The site on this single-stranded DNA-binding protein from Corynebacterium poses a problem of mixed chemistry. Nonpolar side chains from a loop and a short helix lie beside strands that present amides and backbone polar groups. A binder has to cover the greasy parts while offering a partner to the polar groups it takes away from water.

The target sequence is: MPLPMINSDFRAAAMPNLKQISCKDGTLATVLEVRVAASNRRFNTRTQAWEDGDRLFIDVEYFGDDGAVLVGKIATGTQLYISGELRLHEWKNKDGETRSKHSIKARKLRPLVEFPTFNGSPAGAGYVVPKSSANDEPPF

The starting design, a minibinder of 68 residues, is: SRYAFNIIKKLSPKIAILFLRSFLERAMTRDIQSLLRNMEADKDRSPAAMRMIRMIRRELERRRRAAQ

Here is the predicted structure of the unmutated complex.
């Protein structure tokens, strides 16, 4: 069975990272890494207001050739369209213990609204981790 | 802030220059100034490092003139 595809809008939950890794053919691939967030929002017909619901934070890896350019267009809070596969990434830490996380291996990564990048505009001084968590409550 | 500097230090020269161009287009002037301070304090004097310092200085001058 193929891996599940994610095709959805997210917001960057942190500043992105850019790094290079070695490929099998001895060349270097550029990897854009960014933690992203999404939440359910529901309209409460009783209060006539939108309410935050469940939240998701997940890491995204993008291997496209334009990663170095895209990373400059992303800051905390930037809205992103992401298309990619949900996968389990595994590695061993320095103590030999297996570590893993679910991540999205992105095929497409597109900023939908351009923000000033890298600590952003003055609005970014209150760089809002997505407003969906106005109380900033941690998951249980 | 050392964010952009830390990224540049991890990249090959060609990719670092691509990143820097994108960064200079959108970053706040104060963050560009911070990057310059870090780049000038760093011991790396390679042609790529010197090119990037010149790119940063040119952008800061452009913004300074635009503010007049």
């Amino acid at each position: 069975m193929p891996l599940p595809m994610i095709n959805s809008d997210f917001r960057a939950a942190a500043m992105p990272n850019l790094k290079q890794i070695s490929c099998k053919d001895g060349t270097l691939a550029t990897v854009l890494e960014v933690r992203v967030a999404a939440s359910n929002r529901r309209f409460n017909t009783r209060t006539q207001a939108w309410e935050d619901g469940d939240r998701l934070f997940i890491d995204v890896e993008y291997f496209g050739d334009d990663g170095a350019v895209l990373v400059g267009k992303i800051a905390t809070g930037t809205q992103l369209y992401i298309s990619g596969e949900l996968r389990l990434h595994e590695w061993k830490n320095k103590d030999g213990e297996t570590r893993s996380k679910h991540s999205i291996k992105a095929r497409k990564l597109r900023p939908l609204v351009e923000f000033p990048t890298f600590n952003g505009s003055p609005a970014g001084a209150g760089y809002v981790v997505p407003k969906s968590s106005a109380n900033d409550e941690p998951p249980f | 802030s050392r964010y952009a500097f830390n990224i540049i230090k991890k990249l090959s020269p060609k990719i670092a220059i691509l990143f820097l161009r994108s960064f200079l287009e959108r970053a706040m002037t104060r963050d560009i100034q911070s990057l310059l301070r870090n780049m000038e304090a760093d011991k790396d004097r390679s042609p790529a490092a010197m090119r990037m310092i010149r790119m940063i200085r040119r952008e800061l001058e452009r913004r300074r003139r635009a503010a007049q």

All structures and outcomes here come from computation, and none is measured by experiment.

At the start, the binder's first helix meets target Met15, Pro16, Asn17 and Phe118, and the following loop lies against target Leu18 and Gln20. Its second helix reaches from target Gln20 to the target helix that carries Val69, Val71 and Lys73, and on to Glu114, Thr117 and Phe118. Each step makes one mutation in the working design, meaning the best variant so far, and is compared with it.

## Step 1: position 3

In the presence of the mutation tyrosine 3 to tryptophan, predicted binding to the target appears enhanced. Tyr3, in the binder's first helix, rests against target Met15, Pro16 and Phe118 and hydrogen bonds to the Pro16 backbone. Trp3 keeps that bond and the contacts with Met15 and Pro16, but loses Phe118. No new partner accounts for the gain, though the broader indole ring may cover the methionine and proline more fully. Trp3 is carried forward.

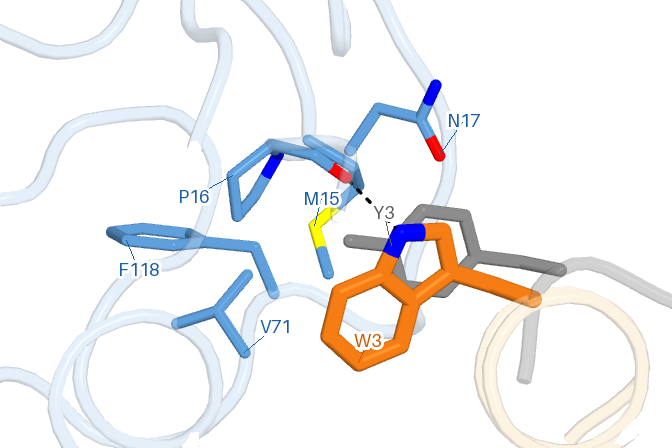
Tyrosine 3 to tryptophan, with the old side chain in gray, the new one in orange, and target Met15, Pro16, Asn17, Val71 and Phe118 in blue. These views use one predicted model apiece and draw its polar contacts as dashes; the discussion ignores those that don't recur across predictions.

## Step 2: position 3

There is reason to expect that tryptophan 3 to isoleucine makes binding to the target much weaker. The variant cannot be placed reliably on the target, so there are no new contacts to read. Isoleucine is hydrophobic, but it has neither a flat face to lay over target Met15 and Pro16 nor a side-chain donor for the Pro16 backbone, and either lack could matter. The working design keeps Trp3.

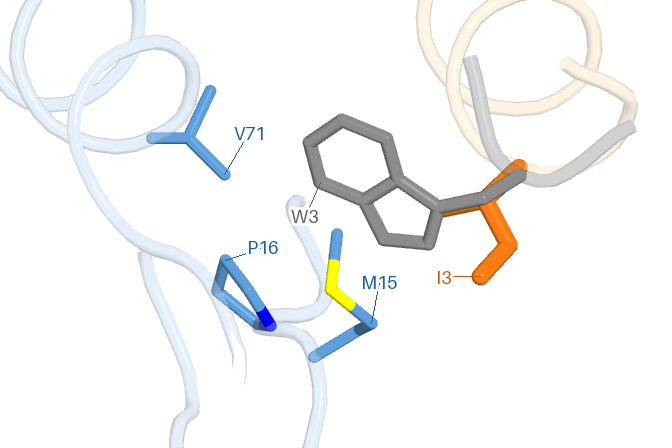
Tryptophan 3 to isoleucine, beside target Met15, Pro16 and Val71.

## Step 3: position 19

This step tries phenylalanine 19 to leucine; binding to the target drops, per model. Phe19 extends from the binder's second helix onto target Val71 and Gly72, whereas the leucine variant has no dependable bound arrangement. Glycine has no side chain and leaves an open patch on a helix that a ring can lie against. The shorter, branched leucine probably covers that patch less well. Phe19 stays.

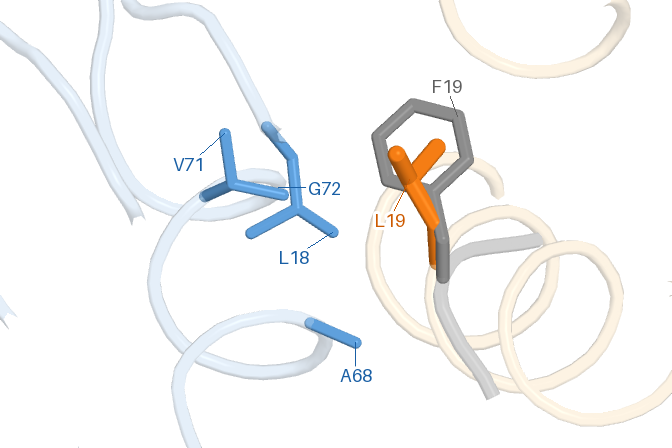
Phenylalanine 19 to leucine, with target Leu18, Ala68, Val71 and Gly72.

## Step 4: position 26

Predicted binding after arginine 26 to asparagine is better than that of the working design. Arg26, in the binder's second helix, forms a salt bridge with target Glu114 in the starting design, but in the working design it only leans on target Lys73. Asn26 just grazes target Gly72 and Lys73, and the binder shifts its position.

Removing a positive charge from beside a lysine may relieve repulsion, although the shift makes a purely local explanation uncertain. Asn26 joins Trp3 in the working design.

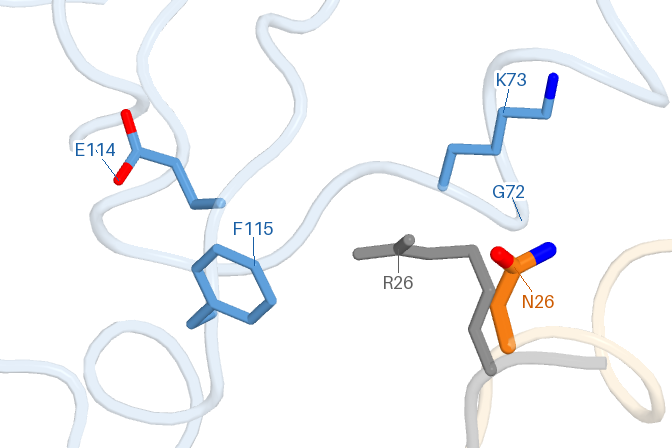
Arginine 26 to asparagine, with target Gly72, Lys73, Glu114 and Phe115.

## Step 5: position 7

Modelled binding with isoleucine 7 to glutamine improves. Ile7, one turn along the binder's first helix from Trp3, only brushes target Pro16, Asn17 and Leu18. Gln7 hydrogen bonds to Asn17 and to the Leu18 backbone. The binder settles differently, and its Lys10 also gains a hydrogen bond to that backbone.

An amide can both donate and accept hydrogen bonds, which likely suits this polar stretch of strand better than a hydrocarbon does. Gln7 is carried forward.

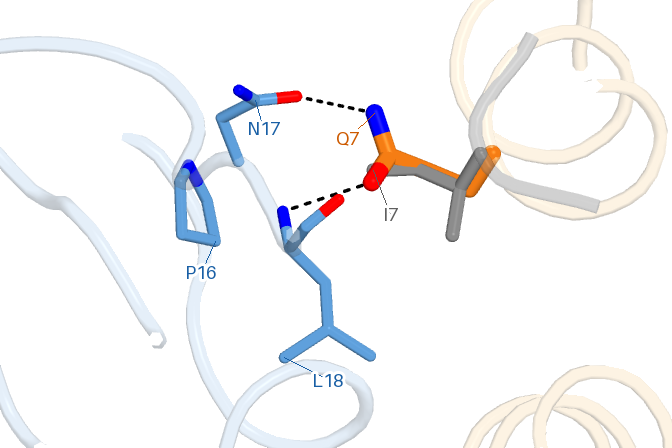
Isoleucine 7 to glutamine, alongside target Pro16, Asn17 and Leu18.

## Step 6: position 3

Here is what tryptophan 3 to tyrosine does to this binder: it lowers predicted affinity sharply. The restored Tyr3 has the same partners as Trp3, lying against target Met15 and Pro16 and bonding to the Pro16 backbone, but the binder moves on the target.

These contacts do not explain so large a loss. The direction agrees with step 1 and suggests that the size or shape of the indole matters beyond its hydrogen bond. Trp3 is retained.

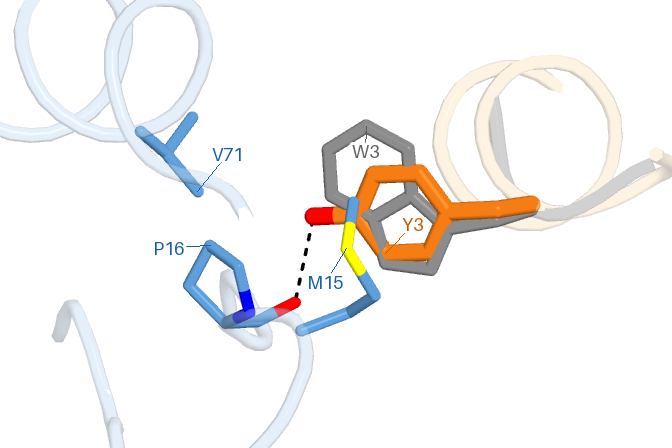
Tryptophan 3 to tyrosine, with the earlier binder superimposed on the new pose near target Met15, Pro16 and Val71.

## Step 7: position 10

In the presence of lysine 10 to serine, computed binding to the target appears essentially unaffected. Binder Lys10 hydrogen bonds to target Asn17 and the Leu18 backbone, while the short Ser10 scarcely reaches Leu18, and the binder's placement changes.

Losing these bonds costs little, perhaps because binder Gln7 can serve the same target residues, or because a flexible lysine gains little by trading water for them. With no advantage to serine, the working design keeps Lys10.

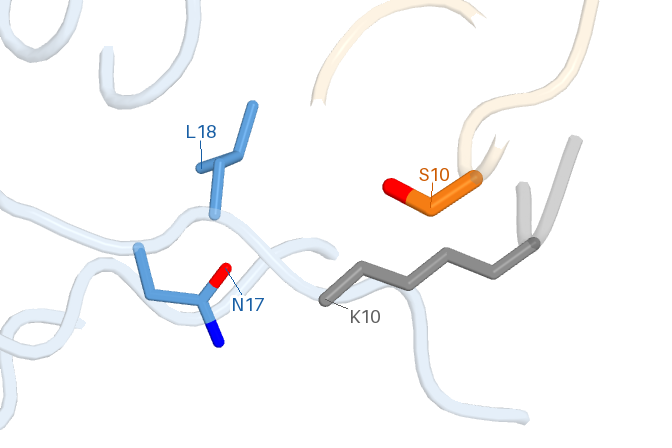
Lysine 10 to serine, next to target Asn17 and Leu18.

## Step 8: position 15

There is reason to expect that isoleucine 15 to tyrosine makes binding to the target weaker. Ile15, early in the binder's second helix, sits against target Gln20 and Thr30. Tyr15 keeps both contacts and adds a hydrogen bond to the backbone of target Leu28, so the contacts alone do not account for the decline. The cost of accommodating a long ring may outweigh the added bond. Ile15 stays.

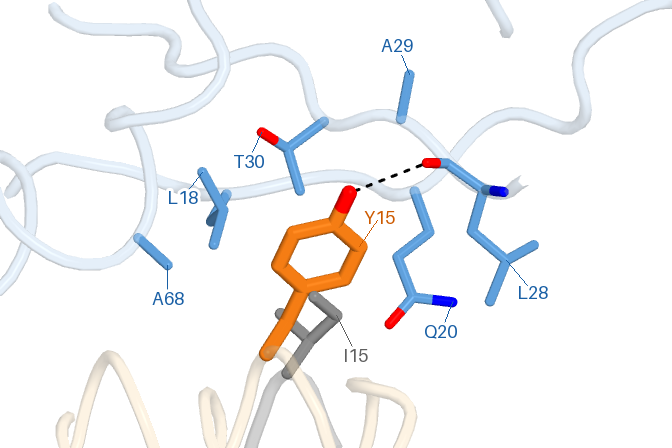
Isoleucine 15 to tyrosine, among target Leu18, Gln20, Leu28, Ala29, Thr30 and Ala68.

## Step 9: position 3

This step tries tryptophan 3 to valine; binding to the target drops steeply, per model. No trustworthy bound structure emerges. Valine is probably too small to replace the indole over target Met15 and Pro16, and its side chain cannot bond to the Pro16 backbone. As with isoleucine, hydrophobic character alone seems insufficient here. Trp3 remains.

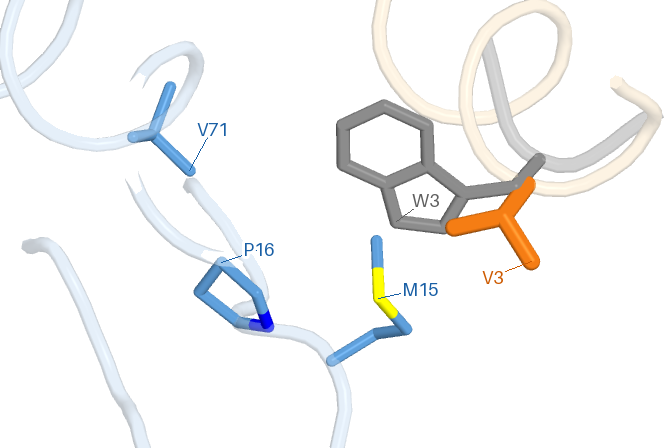
Tryptophan 3 to valine, with target Met15, Pro16 and Val71.

## Step 10: position 15

Predicted binding after isoleucine 15 to glutamine is far worse than that of the working design. Where Ile15 fits against target Gln20 and Thr30, Gln15 makes only glancing contact with target Thr30, Asp65 and Ala68, and the binder is displaced.

Binder Trp3 picks up target Val71 and binder Phe19 picks up target Ala68. However, binder Gln7 loses its bond to target Asn17, and target Gln20 loses both its packing with binder Leu11 and its bond to the backbone of binder Ser12. Ile15 may therefore help hold the neighboring loop and first helix against the target strands. The mutation is dropped.

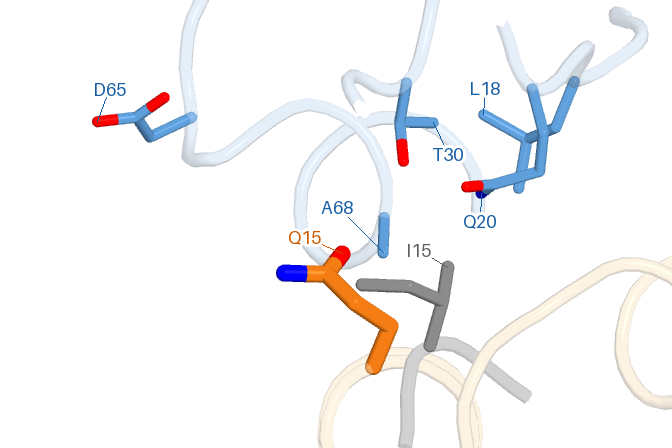
Isoleucine 15 to glutamine, with target Leu18, Gln20, Thr30, Asp65 and Ala68.

## Step 11: position 15

Modelled binding with isoleucine 15 to leucine worsens greatly. Leu15 still lies against target Gln20 and Thr30, and binder Trp3 gains contact with target Val71. Yet hydrogen bonds disappear between binder Gln7 and target Asn17, and between binder Ser12 and target Gln20.

Leucine has the same atoms as isoleucine but branches one carbon farther out. Taken with tyrosine and glutamine, this suggests that the exact shape at position 15 matters, possibly by setting the spacing for nearby polar contacts. Ile15 is kept.

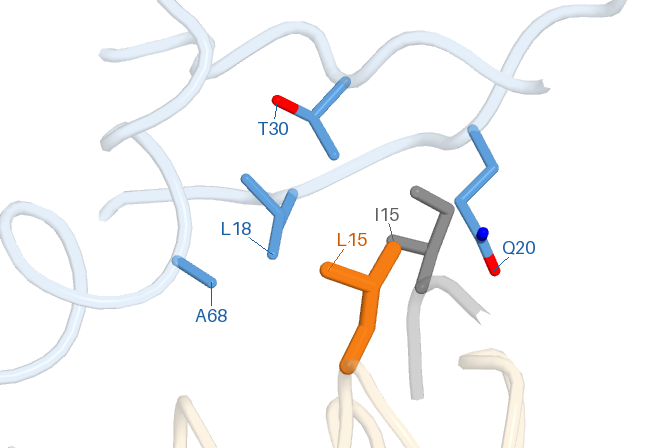
Isoleucine 15 to leucine, beside target Leu18, Gln20, Thr30 and Ala68.

## Step 12: position 10

Here is what lysine 10 to glutamate does to this binder: it lowers predicted affinity. The bonds from Lys10 to target Asn17 and the Leu18 backbone vanish, and Glu10 only skims target Gln20. Serine gives up the same bonds without a clear penalty, so their loss is unlikely to be the whole cause. A negative charge may be unfavorable near the strand's carbonyl oxygens. Lys10 stays.

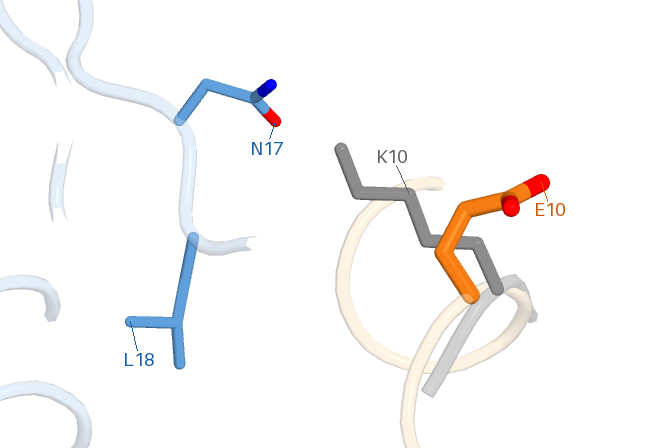
Lysine 10 to glutamate, with target Asn17 and Leu18.

## Step 13: position 22

In the presence of serine 22 to asparagine, predicted binding to the target appears greatly diminished. Ser22, in the binder's second helix, nestles against target Val69 and hydrogen bonds to its backbone. The asparagine variant has no well-defined position on the target. Asparagine can also donate a hydrogen bond, so its extra size or different geometry is the likelier difficulty where the two helices meet. Ser22 is retained.

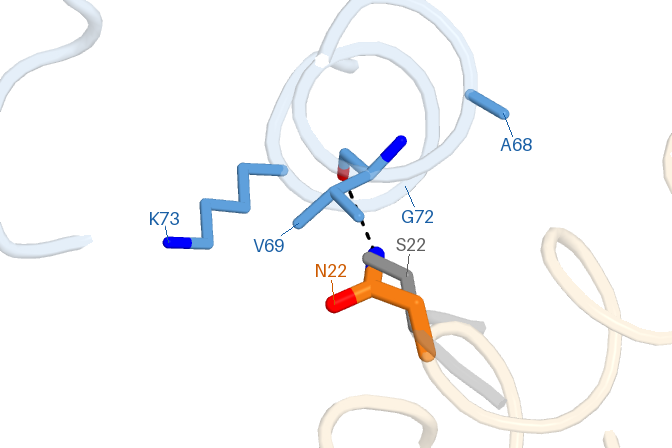
Serine 22 to asparagine, with target Ala68, Val69, Gly72 and Lys73.

## Step 14: position 19

There is reason to expect that phenylalanine 19 to tyrosine makes binding to the target much weaker. The ring that lies on target Val71 and Gly72 gains only a hydroxyl, yet the complex can no longer be modelled with confidence. That hydroxyl may crowd the interface or be buried without a partner. Together with the leucine result, this points to a need for a nonpolar ring, and Phe19 stays.

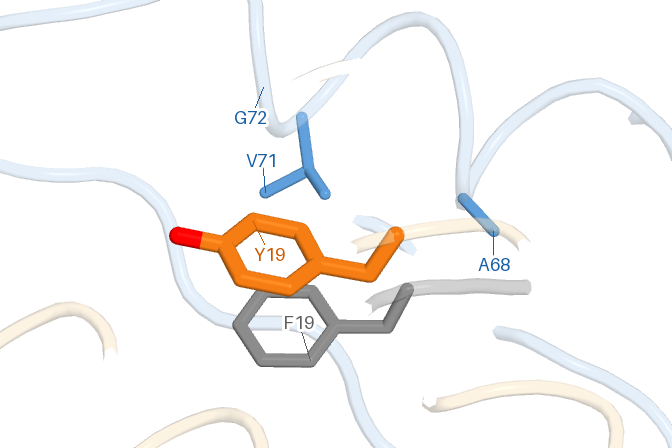
Phenylalanine 19 to tyrosine, near target Ala68, Val71 and Gly72.

## Step 15: position 22

This step tries serine 22 to isoleucine; binding to the target drops sharply, per model. The placement of this variant is too uncertain to interpret. Isoleucine might seem a natural neighbor for target Val69, but it removes the hydroxyl that bonds to that residue's backbone and adds branched bulk where there is probably little room. The working design keeps Ser22.

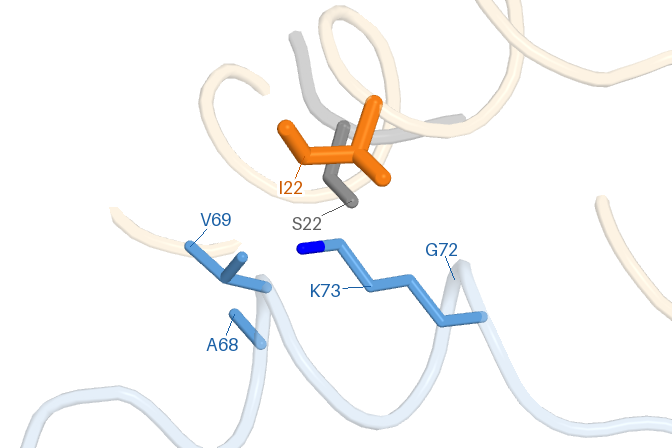
Serine 22 to isoleucine, beside target Ala68, Val69, Gly72 and Lys73.

## Step 16: position 22

Predicted binding after serine 22 to tyrosine is far worse than that of the working design. Again no reliable complex results. Tyrosine has a hydroxyl, but carries it at the far end of a ring, where it is unlikely to reproduce serine's bond to target Val69. All three replacements are larger than serine, so crowding is the simplest shared explanation. Ser22 remains.

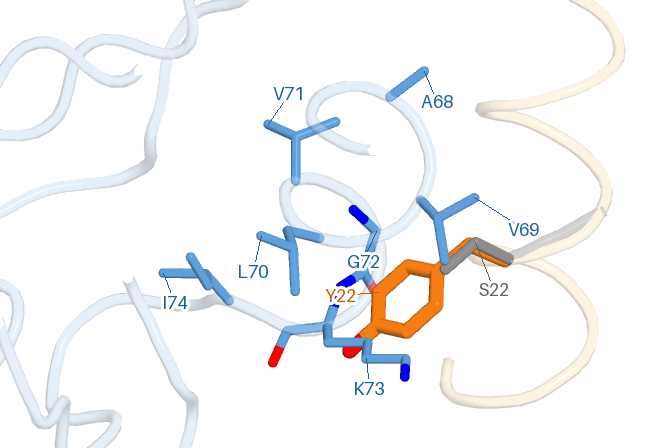
Serine 22 to tyrosine, with the variant superimposed on the earlier design's pose beside target Ala68 through Ile74.

## Step 17: position 23

Modelled binding with phenylalanine 23 to tyrosine improves. Phe23, in the binder's second helix, has only marginal contact with target Gly72, and the same is true of Tyr23, so the contacts leave the gain unexplained. A hydroxyl might suit a partly exposed position at the rim of the interface. Tyr23 is carried forward.

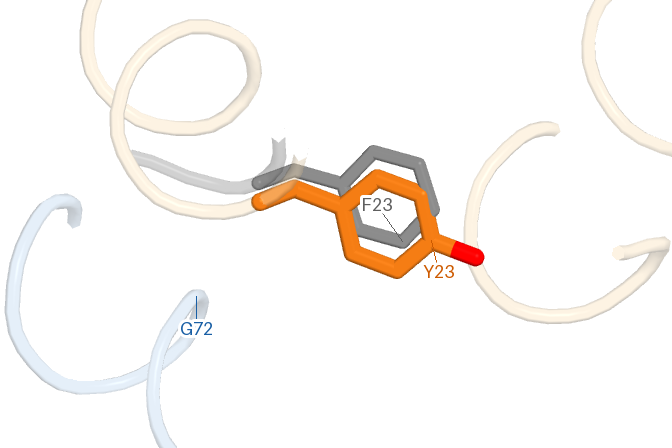
Phenylalanine 23 to tyrosine, next to target Gly72.

## The resulting design

The best design overall combines tyrosine 3 to tryptophan, isoleucine 7 to glutamine, phenylalanine 23 to tyrosine and arginine 26 to asparagine. Its predicted binding is far better than that of the start, and its interface is modelled with confidence.

Its sequence is: SRWAFNQIKKLSPKIAILFLRSYLENAMTRDIQSLLRNMEADKDRSPAAMRMIRMIRRELERRRRAAQ

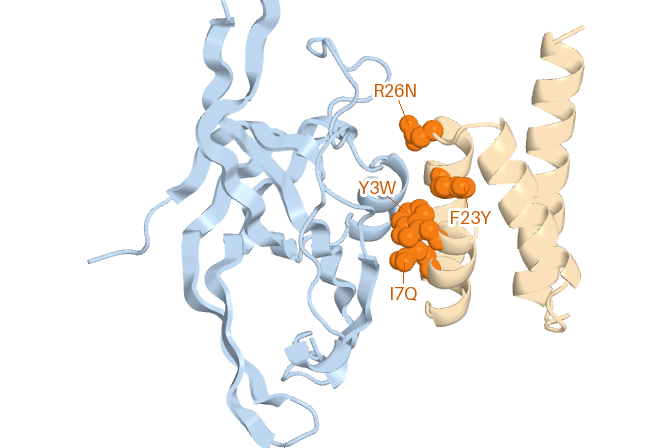
The whole final complex, with the target in pale blue, the binder in pale orange, and the side chains that differ from the start as orange spheres.

## What this target wants from a binder

The predictions favor two aromatic anchors. Tryptophan at binder position 3 covers target Met15, Pro16 and, in the final complex, Val71, while bonding to the Pro16 backbone. Phenylalanine at binder position 19 lies on target Val71 and Gly72. Close fit also seems to matter at binder positions 15 and 22, where the predictions favor isoleucine against target Gln20 and Thr30 and a small serine against target Val69.

Along the target strands, they favor glutamine at binder position 7, bonding to target Asn17 and the Leu18 backbone. Binder Leu11 and Ser12 engage target Gln20, though neither is varied here. Binder position 10 accepts lysine or serine, position 23 does better with tyrosine than phenylalanine, and position 26, beside target Lys73, does better with neutral asparagine than arginine.

On the binder, the predictions argue against smaller side chains at position 3, glutamate at 10, leucine, glutamine or tyrosine at 15, leucine or tyrosine at 19, and added bulk at 22. At the positions that carry this interface, even a chemically conservative mutation can cost a great deal of predicted binding.